# Antibody Fv variants against UPF0122 protein FN1394

The target is UPF0122 protein FN1394 from Fusobacterium nucleatum subsp. nucleatum.

Target sequence: MILDEFVEIANLLEIYSSLLSEKQKEYLEDHFENDLSLSEIAKNNNVSRQAIYDNIKRGVALLYDYEDKLKFYQMKKNIRKELVDLKEDFTKENLEKIIENLL

Starting Fv, with each chain numbered sequentially: VH: EVQLVQSGAEVKKPGASVKVSCKASGYTSTGLFDHWVRQAPGQGLEWIGGIEGDSGSAYYRRKFQGRVTMTADTSTSTVYMELSSLRSEDTAVYYCAREALLEDDGVSLIAYWGQGTLVTVSS VL: DVQVTQSPSSLSASVGDRVTITCRSSQSLSDFDYPTDVSWYLHKPGKAPQLLIYDASSRASGVPDRFSGSGSGTDFTLTISSLQPEDFATYYCLQDYLLILTFGQGTKVEIK

Here is the predicted structure of the unmutated complex.
Amino acid sequence: MILDEFVEIANLLEIYSSLLSEKQKEYLEDHFENDLSLSEIAKNNNVSRQAIYDNIKRGVALLYDYEDKLKFYQMKKNIRKELVDLKEDFTKENLEKIIENLL
Amino acid sequence: EVQLVQSGAEVKKPGASVKVSCKASGYTSTGLFDHWVRQAPGQGLEWIGGIEGDSGSAYYRRKFQGRVTMTADTSTSTVYMELSSLRSEDTAVYYCAREALLEDDGVSLIAYWGQGTLVTVSS
Amino acid sequence: DVQVTQSPSSLSASVGDRVTITCRSSQSLSDFDYPTDVSWYLHKPGKAPQLLIYDASSRASGVPDRFSGSGSGTDFTLTISSLQPEDFATYYCLQDYLLILTFGQGTKVEIK
């Protein structure tokens, strides 16, 4: 469902927003984090709804490209899973495995 | 006005990789997206992914994630698609396609297509 | 994922016939206040696809007046008012949702 993609984009935005231009970050945060419609963002910025959509599209492409190259979101999810698993079987050996996987 | 010329047909074995090129002439695109679309025999058009030429930002349909890489060389106005771990079902004609901006602000859509490159995967 | 369904999958027609092809999306772009990005393409074997209609109803440059598009929301239509010999081809609708491009499965228009 498209709503699942909205959550994914919001997570990527949390990680990578500082790499976006200020305007692009603002539009993406307004839409995906603050639930503003494209019409509302357009009105607030005195631009067309189409211009906002095009900018959002380019910003989302950048977020996915950053994740494809850097994989920080995937790494964060993997580390979280490893730490949850460690809670279930807490040994020095298992902790050392997690440390080795990080670098 | 804009012409997209693709590299020639390829015959590959399963497990190999193929790299298809797409060179634009008569127009230098900035800020626009180039796309790759394929058509397997007896099937419809299937979008693979796209790339923004200036940034080199590529994004792929999830089905192809991990097997496809798209790159751009702005100095030669050429984009590339490489598909790895080929299977027989990857046999298709592969098209590059380029967006054009509408006179109305902000909307881009696929307006120009290459001639297609047949990739045959057989043992 | 957005799914795009064309109807019919194929049809047989004669020169001069009026042909109507429909495209239905599982998700309206207007539900999210997005602009409409439905476009229509013509494809013949051995040739590159050709843009016919963009933004649901606008004809691309050089496309004859017999081609028209309409629709909004989830339902879109391509109409060929008087089919010509060069119009026997496969037609595709395309919906662009953010970055995801989804083609309909195609409608093959064959000579009767």

All structures and binding outcomes here are predicted in silico, and none is measured.

## 1. VH E52D

The swap is E to D at position 52 of VH, in CDR-H2, where the glutamate makes no stable contact with the target. The variant is a better predicted binder and becomes the parent sequence.

D52 just reaches target R58, VH F33 shifts from target A61 to K57, and VL L99 picks up target Y64. The shorter acid may fit more easily beside this basic stretch of helix.

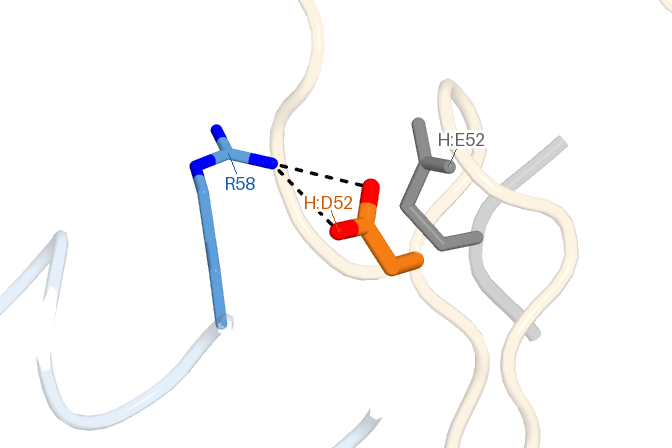
VH E52D beside target R58, with the old side chain in gray, the new one in orange and the target in blue. Throughout, dashed lines are the polar contacts of just the one model drawn; only those that persist from model to model count as bonds in the text.

## 2. VH V107Q with VL D33S, D96W and L99S

VH takes V to Q at position 107, and VL takes D to S at 33, D to W at 96 and L to S at 99. V107 grazes target Q50, D33 engages target S37, S39 and R49, D96 pairs with target K57, and L99 lies against target K57, V60, A61 and Y64.

The variant is predicted to bind far worse and is dropped. The complex cannot be modelled reliably, so the loss cannot be traced to one swap.

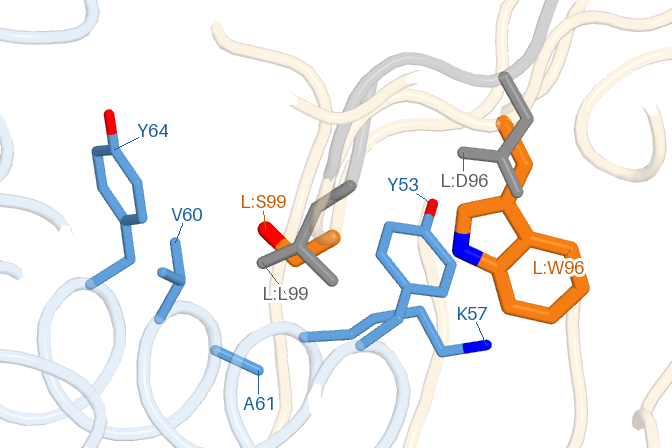
VL L99S and D96W with target Y53, K57, V60, A61 and Y64.

## 3. VH Y59L

Y to L at position 59 of VH replaces a ring resting on target A61 and Y64. Predicted binding is about the same, and the parent sequence stays.

Leucine keeps the Y64 contact, suggesting that a smaller hydrophobic side chain is enough here.

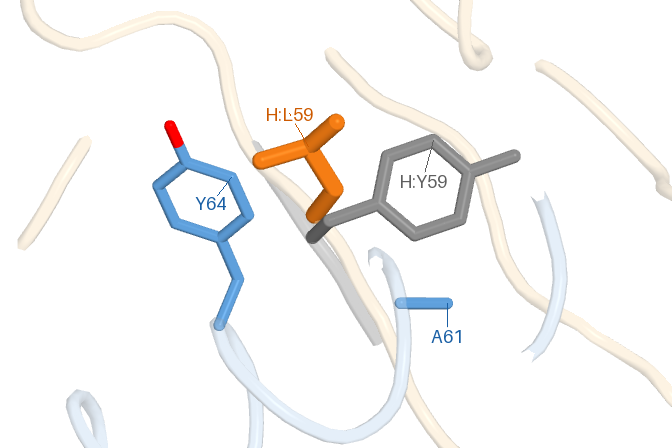
VH Y59L with target A61 and Y64.

## 4. VL L99W

In CDR-L3, L to W at position 99 enlarges the VL residue that sits against target K57, V60, A61 and Y64. This variant underperforms in silico and is set aside.

Tryptophan hydrogen-bonds to target Y53 and contacts I56, K57 and V60, but leaves A61 and Y64. VL P35 also loses target Q50 and Y53. The indole is probably too bulky to sit where leucine does.

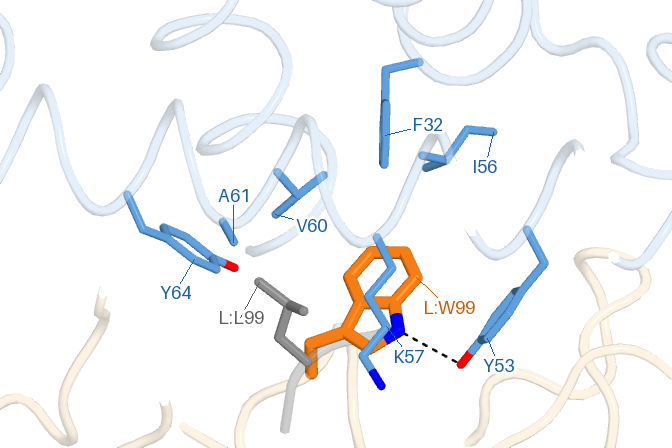
VL L99W among target residues including Y53, I56, K57, V60, A61 and Y64.

## 5. VH S57A and S108T with VL F32Y and Y97P

The VH swaps are S to A at position 57 and S to T at 108; the VL swaps are F to Y at 32 and Y to P at 97. S57 sits against target A61, L62 and D65, S108 brushes target Q50, D54 and K57, and both VL rings touch target F6. The combination outperforms the parent sequence in silico and replaces it.

A57 keeps the same neighbors, and T108 stays peripheral. Y32 adds target I2, while the P97 backbone hydrogen-bonds to target Y53. Elsewhere, VH D54 pairs with target R58 and the VH A58 backbone bonds to target D65. Alanine may suit its partly nonpolar surroundings, but no swap can be credited separately.

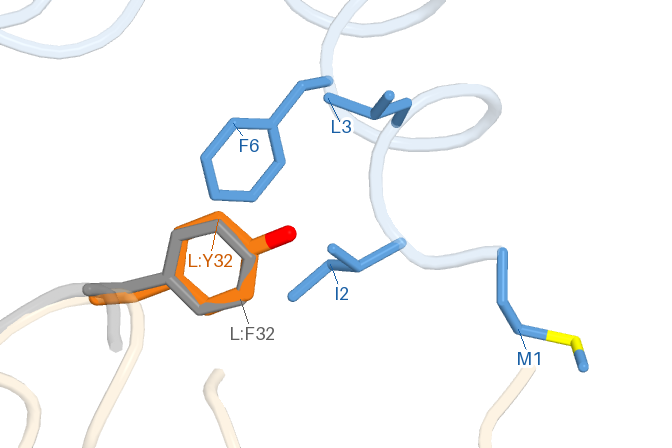
VL F32Y with target M1, I2, L3 and F6.

## 6. VH A58R and T108L with VL P35W and P97S

This variant carries A to R at position 58 and T to L at 108 in VH, plus P to W at 35 and P to S at 97 in VL. The A58 backbone bonds to target D65, T108 skims target Q50 and K57, and both prolines contact target Y53. It is a far poorer predicted binder and is discarded.

R58 of VH forms a salt bridge with target D68, L108 meets target D54, W35 moves to target R49, and S97 makes only faint contact. Target R58 loses its links to VH G31, D52 and D54. The Fv seems to sit differently on the helix, though the responsible swap is unclear.

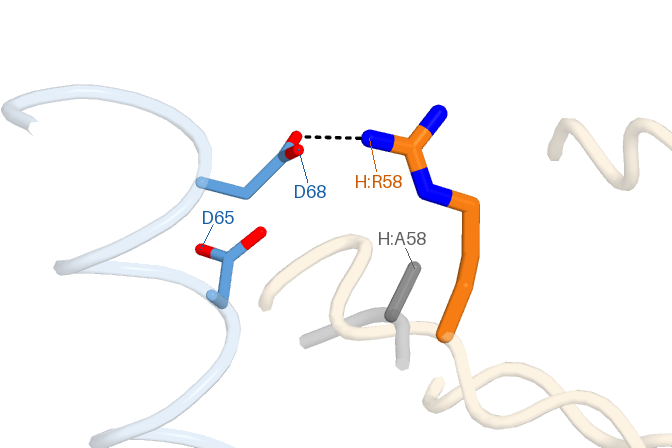
VH A58R with target D65 and D68.

## 7. VH D34M

D to M at position 34 of VH alters a CDR-H1 residue with no consistent target contact. The variant performs about equally in silico and is not kept.

Methionine does not engage the target either, which probably explains why removing the charge matters little.

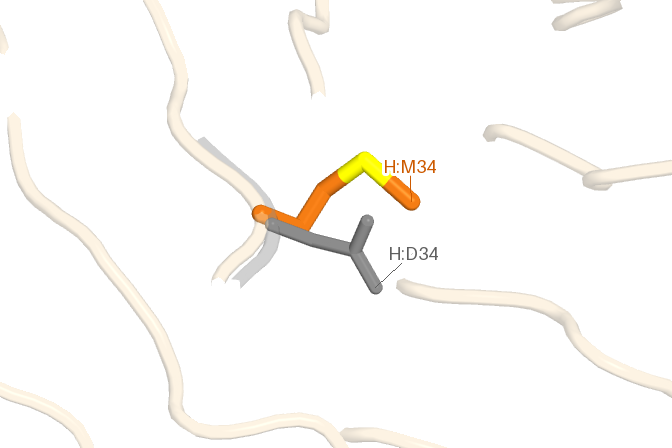
VH D34M, with no target residue near enough to draw.

## 8. VL D33S

D to S at position 33 of VL now comes alone. The aspartate touches target S37, hydrogen-bonds to L38 and S39, and forms a salt bridge with R49. Predicted binding hardly moves, so the parent sequence stands.

Serine retains a hydrogen bond to target S39 and a backbone bond to R49. A small polar residue appears sufficient. The salt bridges from VH D52 and D54 to target R58 also vanish without a net cost.

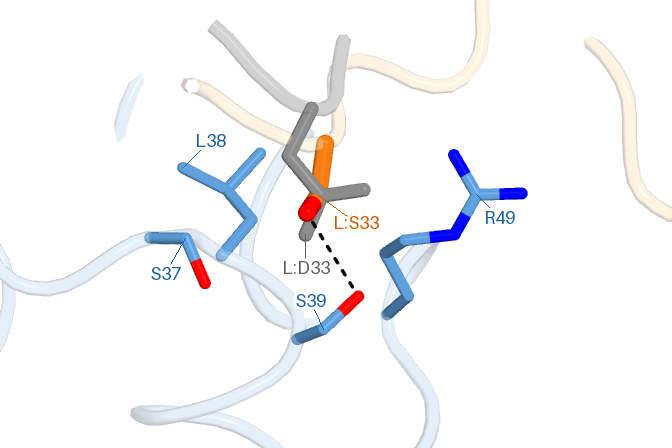
VL D33S with target S37, L38, S39 and R49.

## 9. VL D96R

D to R at position 96 of VL reverses the charge of a residue now only lightly touching target Y53 and K57. The result is a comparable predicted binder, and the swap is not carried forward.

Arginine puts a positive charge near target K57. That this is tolerated suggests the interface depends little on charge at this position.

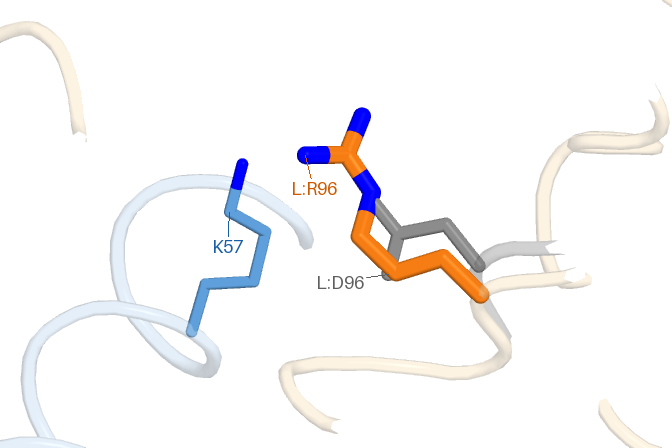
VL D96R beside target K57.

## 10. VH D52F

The swap D to F at position 52 of VH replaces an aspartate that forms a salt bridge with target R58. The variant is probably a poorer predicted binder, and the parent sequence is retained.

The new ring lies on target K57, R58 and A61, exactly the contacts that VH F33 loses. It seems to displace its neighbor while giving up a charge pair.

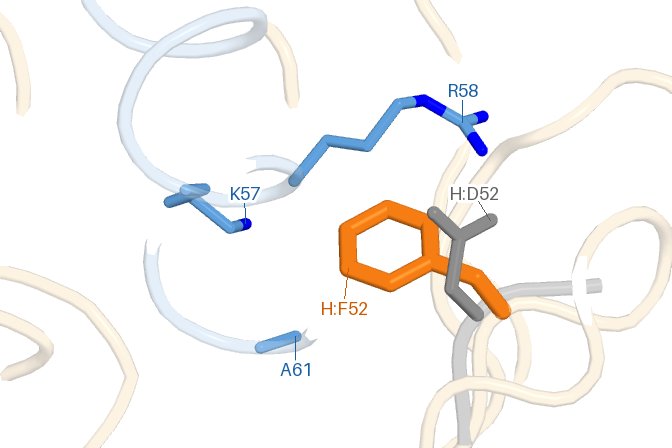
VH D52F with target K57, R58 and A61.

## 11. VH D52W

D to W at position 52 of VH exchanges the same partner of target R58 for a larger ring. This variant is predicted to bind worse and is dropped.

Tryptophan likewise takes target K57, R58 and A61 from VH F33, supporting the idea that the two rings compete for one surface.

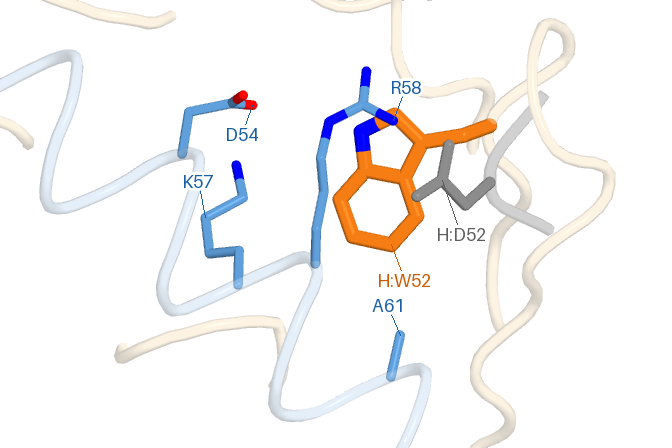
VH D52W with target D54, K57, R58 and A61.

## 12. VH F33D and A57N with VL Q27W and Y34N

VH receives F to D at position 33 and A to N at 57, while VL receives Q to W at 27 and Y to N at 34. F33 covers target K57, R58 and A61, A57 meets target A61, L62 and D65, and Q27 grazes target I2. Y34 nestles among target F6, H31, L38 and Y53, hydrogen-bonding to H31.

The variant underperforms badly in silico and is discarded. No dependable binding arrangement emerges. Removing two well-packed rings is a plausible cause, but the other swaps may contribute.

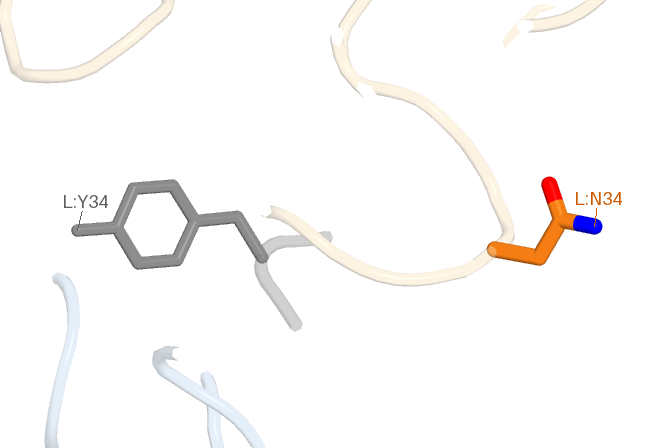
VL Y34N, with the old binder overlaid on the new pose and no target residue near enough to draw.

## 13. VH D52L

With D to L at position 52 of VH, a branched hydrophobic side chain replaces the acid paired with target R58. A poorer predicted binder results, so aspartate stays.

Leucine touches R58 but cannot complement its charge. The salt bridges from VH R62 to target E8 and VH E99 to target K57 also disappear. A compact polar side chain seems to fit this charged neighborhood more readily.

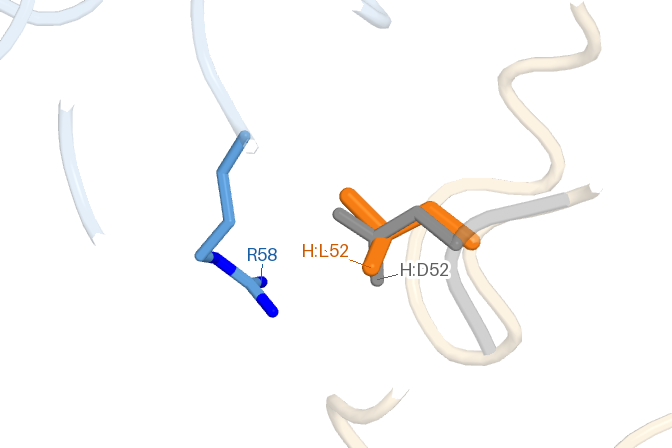
VH D52L beside target R58.

## 14. VH A58K

A to K at position 58 of VH changes a residue whose backbone hydrogen-bonds to target D65. The variant is predicted to bind worse and is not kept.

Lysine preserves that bond and adds a salt bridge to D65, but it also approaches target K69. Repulsion there, with packing lost at VH Y59 and VL L99, may outweigh the new pair.

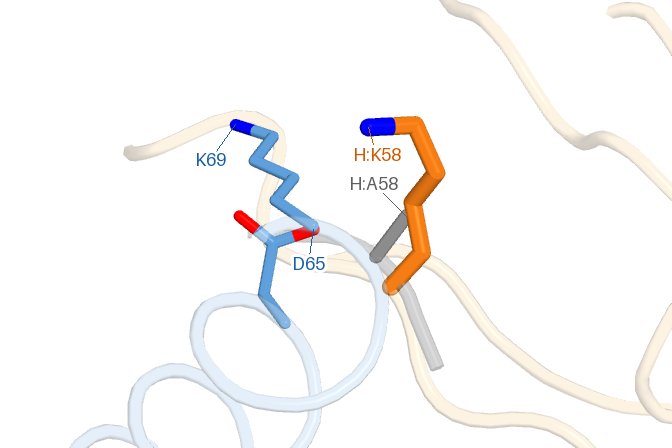
VH A58K with target D65 and K69.

## 15. VH A57I

Next is A to I at position 57 of VH, where the methyl group rests against target A61, L62 and D65. This is a far poorer predicted binder, and the parent sequence stays.

Isoleucine touches the same residues, yet VH G31, F33 and D54 all lose interactions with target R58. The extra bulk likely wedges the VH loops away from the helix.

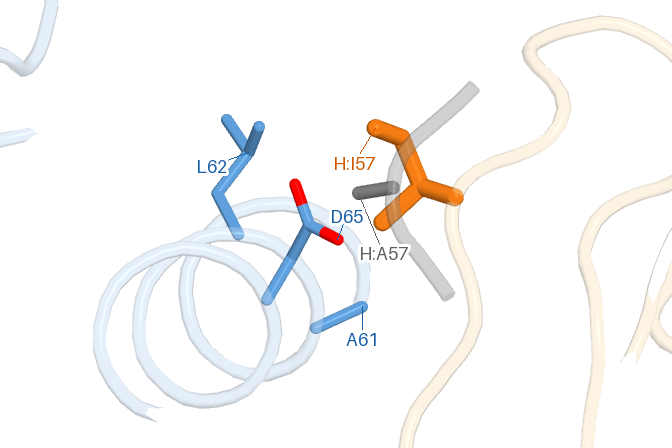
VH A57I with target A61, L62 and D65.

## 16. VL D96E

D to E at position 96 of VL lengthens an acid in marginal contact with target Y53 and K57. In silico the variant roughly matches the parent sequence, which is retained.

Glutamate forms a salt bridge with K57 and a backbone hydrogen bond to Y53, while VL Y34 and L98 lose some packing. Since arginine gives a similar outcome, charge here again looks unimportant.

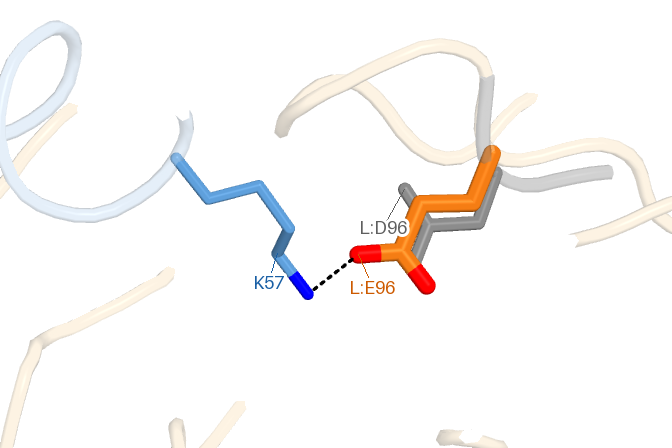
VL D96E beside target K57.

## 17. VH F33Y, D52Y and G56K with VL D96L

The swaps are F to Y at position 33, D to Y at 52 and G to K at 56 in VH, with D to L at 96 in VL. F33 lies on target K57, R58 and A61, and D52 pairs with target R58. G56 skirts target D65, as D96 does target Y53 and K57. The variant is predicted to bind about as well and is not adopted.

Y52 takes over target K57, R58 and A61, leaving Y33 only brushing K57. K56 stays peripheral, the L96 backbone bonds to target Y53, and CDR-H3 gains contacts with target Q50. A ring at VH 52 is thus tolerated in this setting, perhaps because the accompanying swaps compensate.

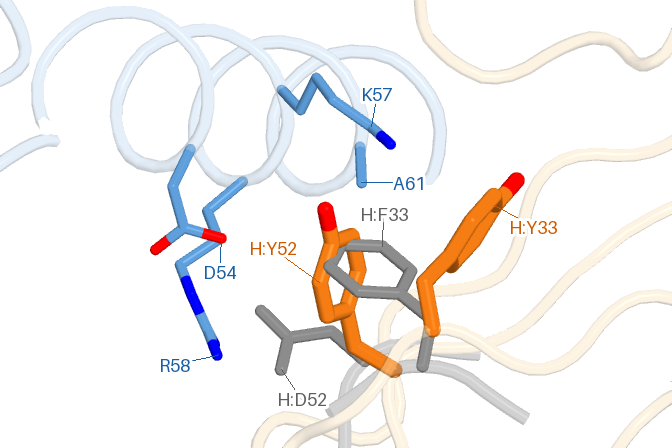
VH D52Y and F33Y with target D54, K57, R58 and A61.

## 18. VH G106H

In CDR-H3, G to H at position 106 of VH adds a side chain where glycine just reaches target Q50. The variant is a slightly better predicted binder and becomes the parent sequence.

Histidine touches Q50 just as lightly and nothing changes elsewhere, so the contacts do not explain the gain.

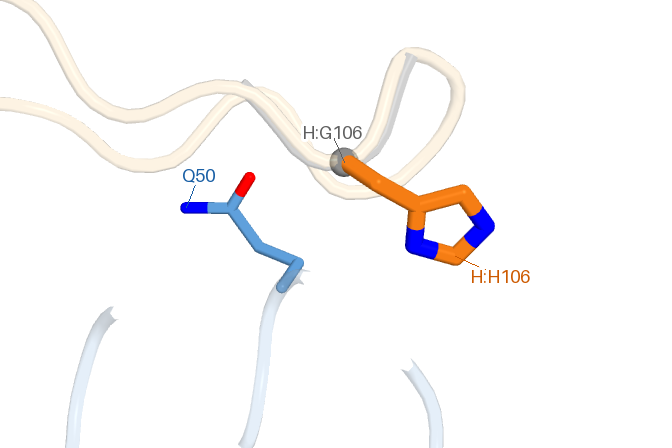
VH G106H beside target Q50.

## 19. VH L101Y

L to Y at position 101 of VH changes a CDR-H3 residue with no lasting hold on the target. Predicted binding is essentially unchanged, and leucine stays.

Tyrosine only grazes target Q50, probably too lightly to matter, while other contacts come and go.

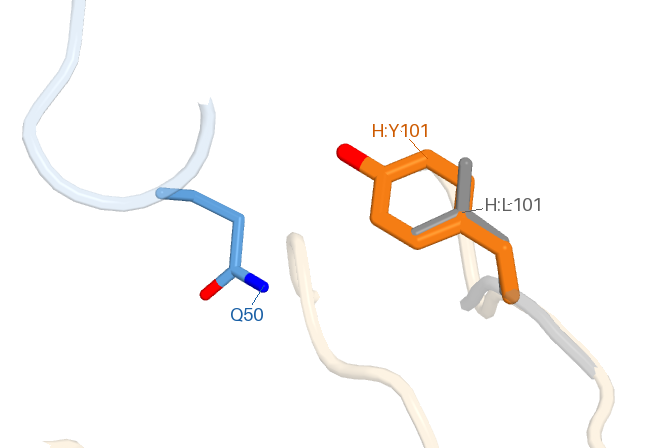
VH L101Y beside target Q50.

## The resulting design

Variant 18 is the best overall and is predicted to bind far better than the starting Fv, with a confidently modelled interface. It carries VH E52D, S57A, G106H and S108T, and VL F32Y and Y97P.

Final sequence: VH: EVQLVQSGAEVKKPGASVKVSCKASGYTSTGLFDHWVRQAPGQGLEWIGGIDGDSGAAYYRRKFQGRVTMTADTSTSTVYMELSSLRSEDTAVYYCAREALLEDDHVTLIAYWGQGTLVTVSS VL: DVQVTQSPSSLSASVGDRVTITCRSSQSLSDYDYPTDVSWYLHKPGKAPQLLIYDASSRASGVPDRFSGSGSGTDFTLTISSLQPEDFATYYCLQDPLLILTFGQGTKVEIK

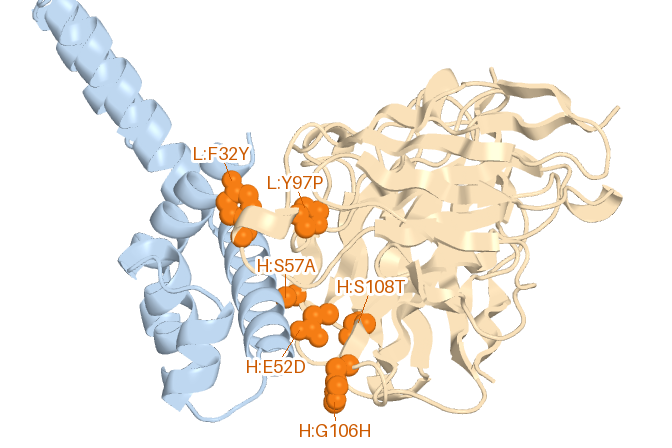
The final complex, with the target in pale blue, the binder in pale orange and side chains that differ from the start as orange spheres.

## What this target wants from a binder

The predictions favor a close fit along the target helix from Y53 to D68. VH F33 covers target K57, R58 and A61, while VH D52, D54 and E99 supply acids for the two basic residues. Aspartate is the favored single choice at VH 52, probably for size as well as charge, since its salt bridge can lapse without penalty. VH 57 is best kept small, as alanine. Leucine is preferred to tryptophan at VL 99, against target V60, A61 and Y64, and either tyrosine or leucine serves at VH 59.

On the other side of the modelled interface, VL Y32 meets target F6, and VL Y34 sits among target F6, H31, L38 and Y53. Aromatic rings seem suitable there, although neither is tested alone. VL 33 accepts aspartate or serine, and VL 96 tolerates either charge.

The predictions disfavor extra bulk at VH 57 and VL 99, a lone hydrophobic swap at VH 52, and lysine at VH 58 near target K69. They favor side chains that preserve their neighbors' packing over ones that add a contact at its expense.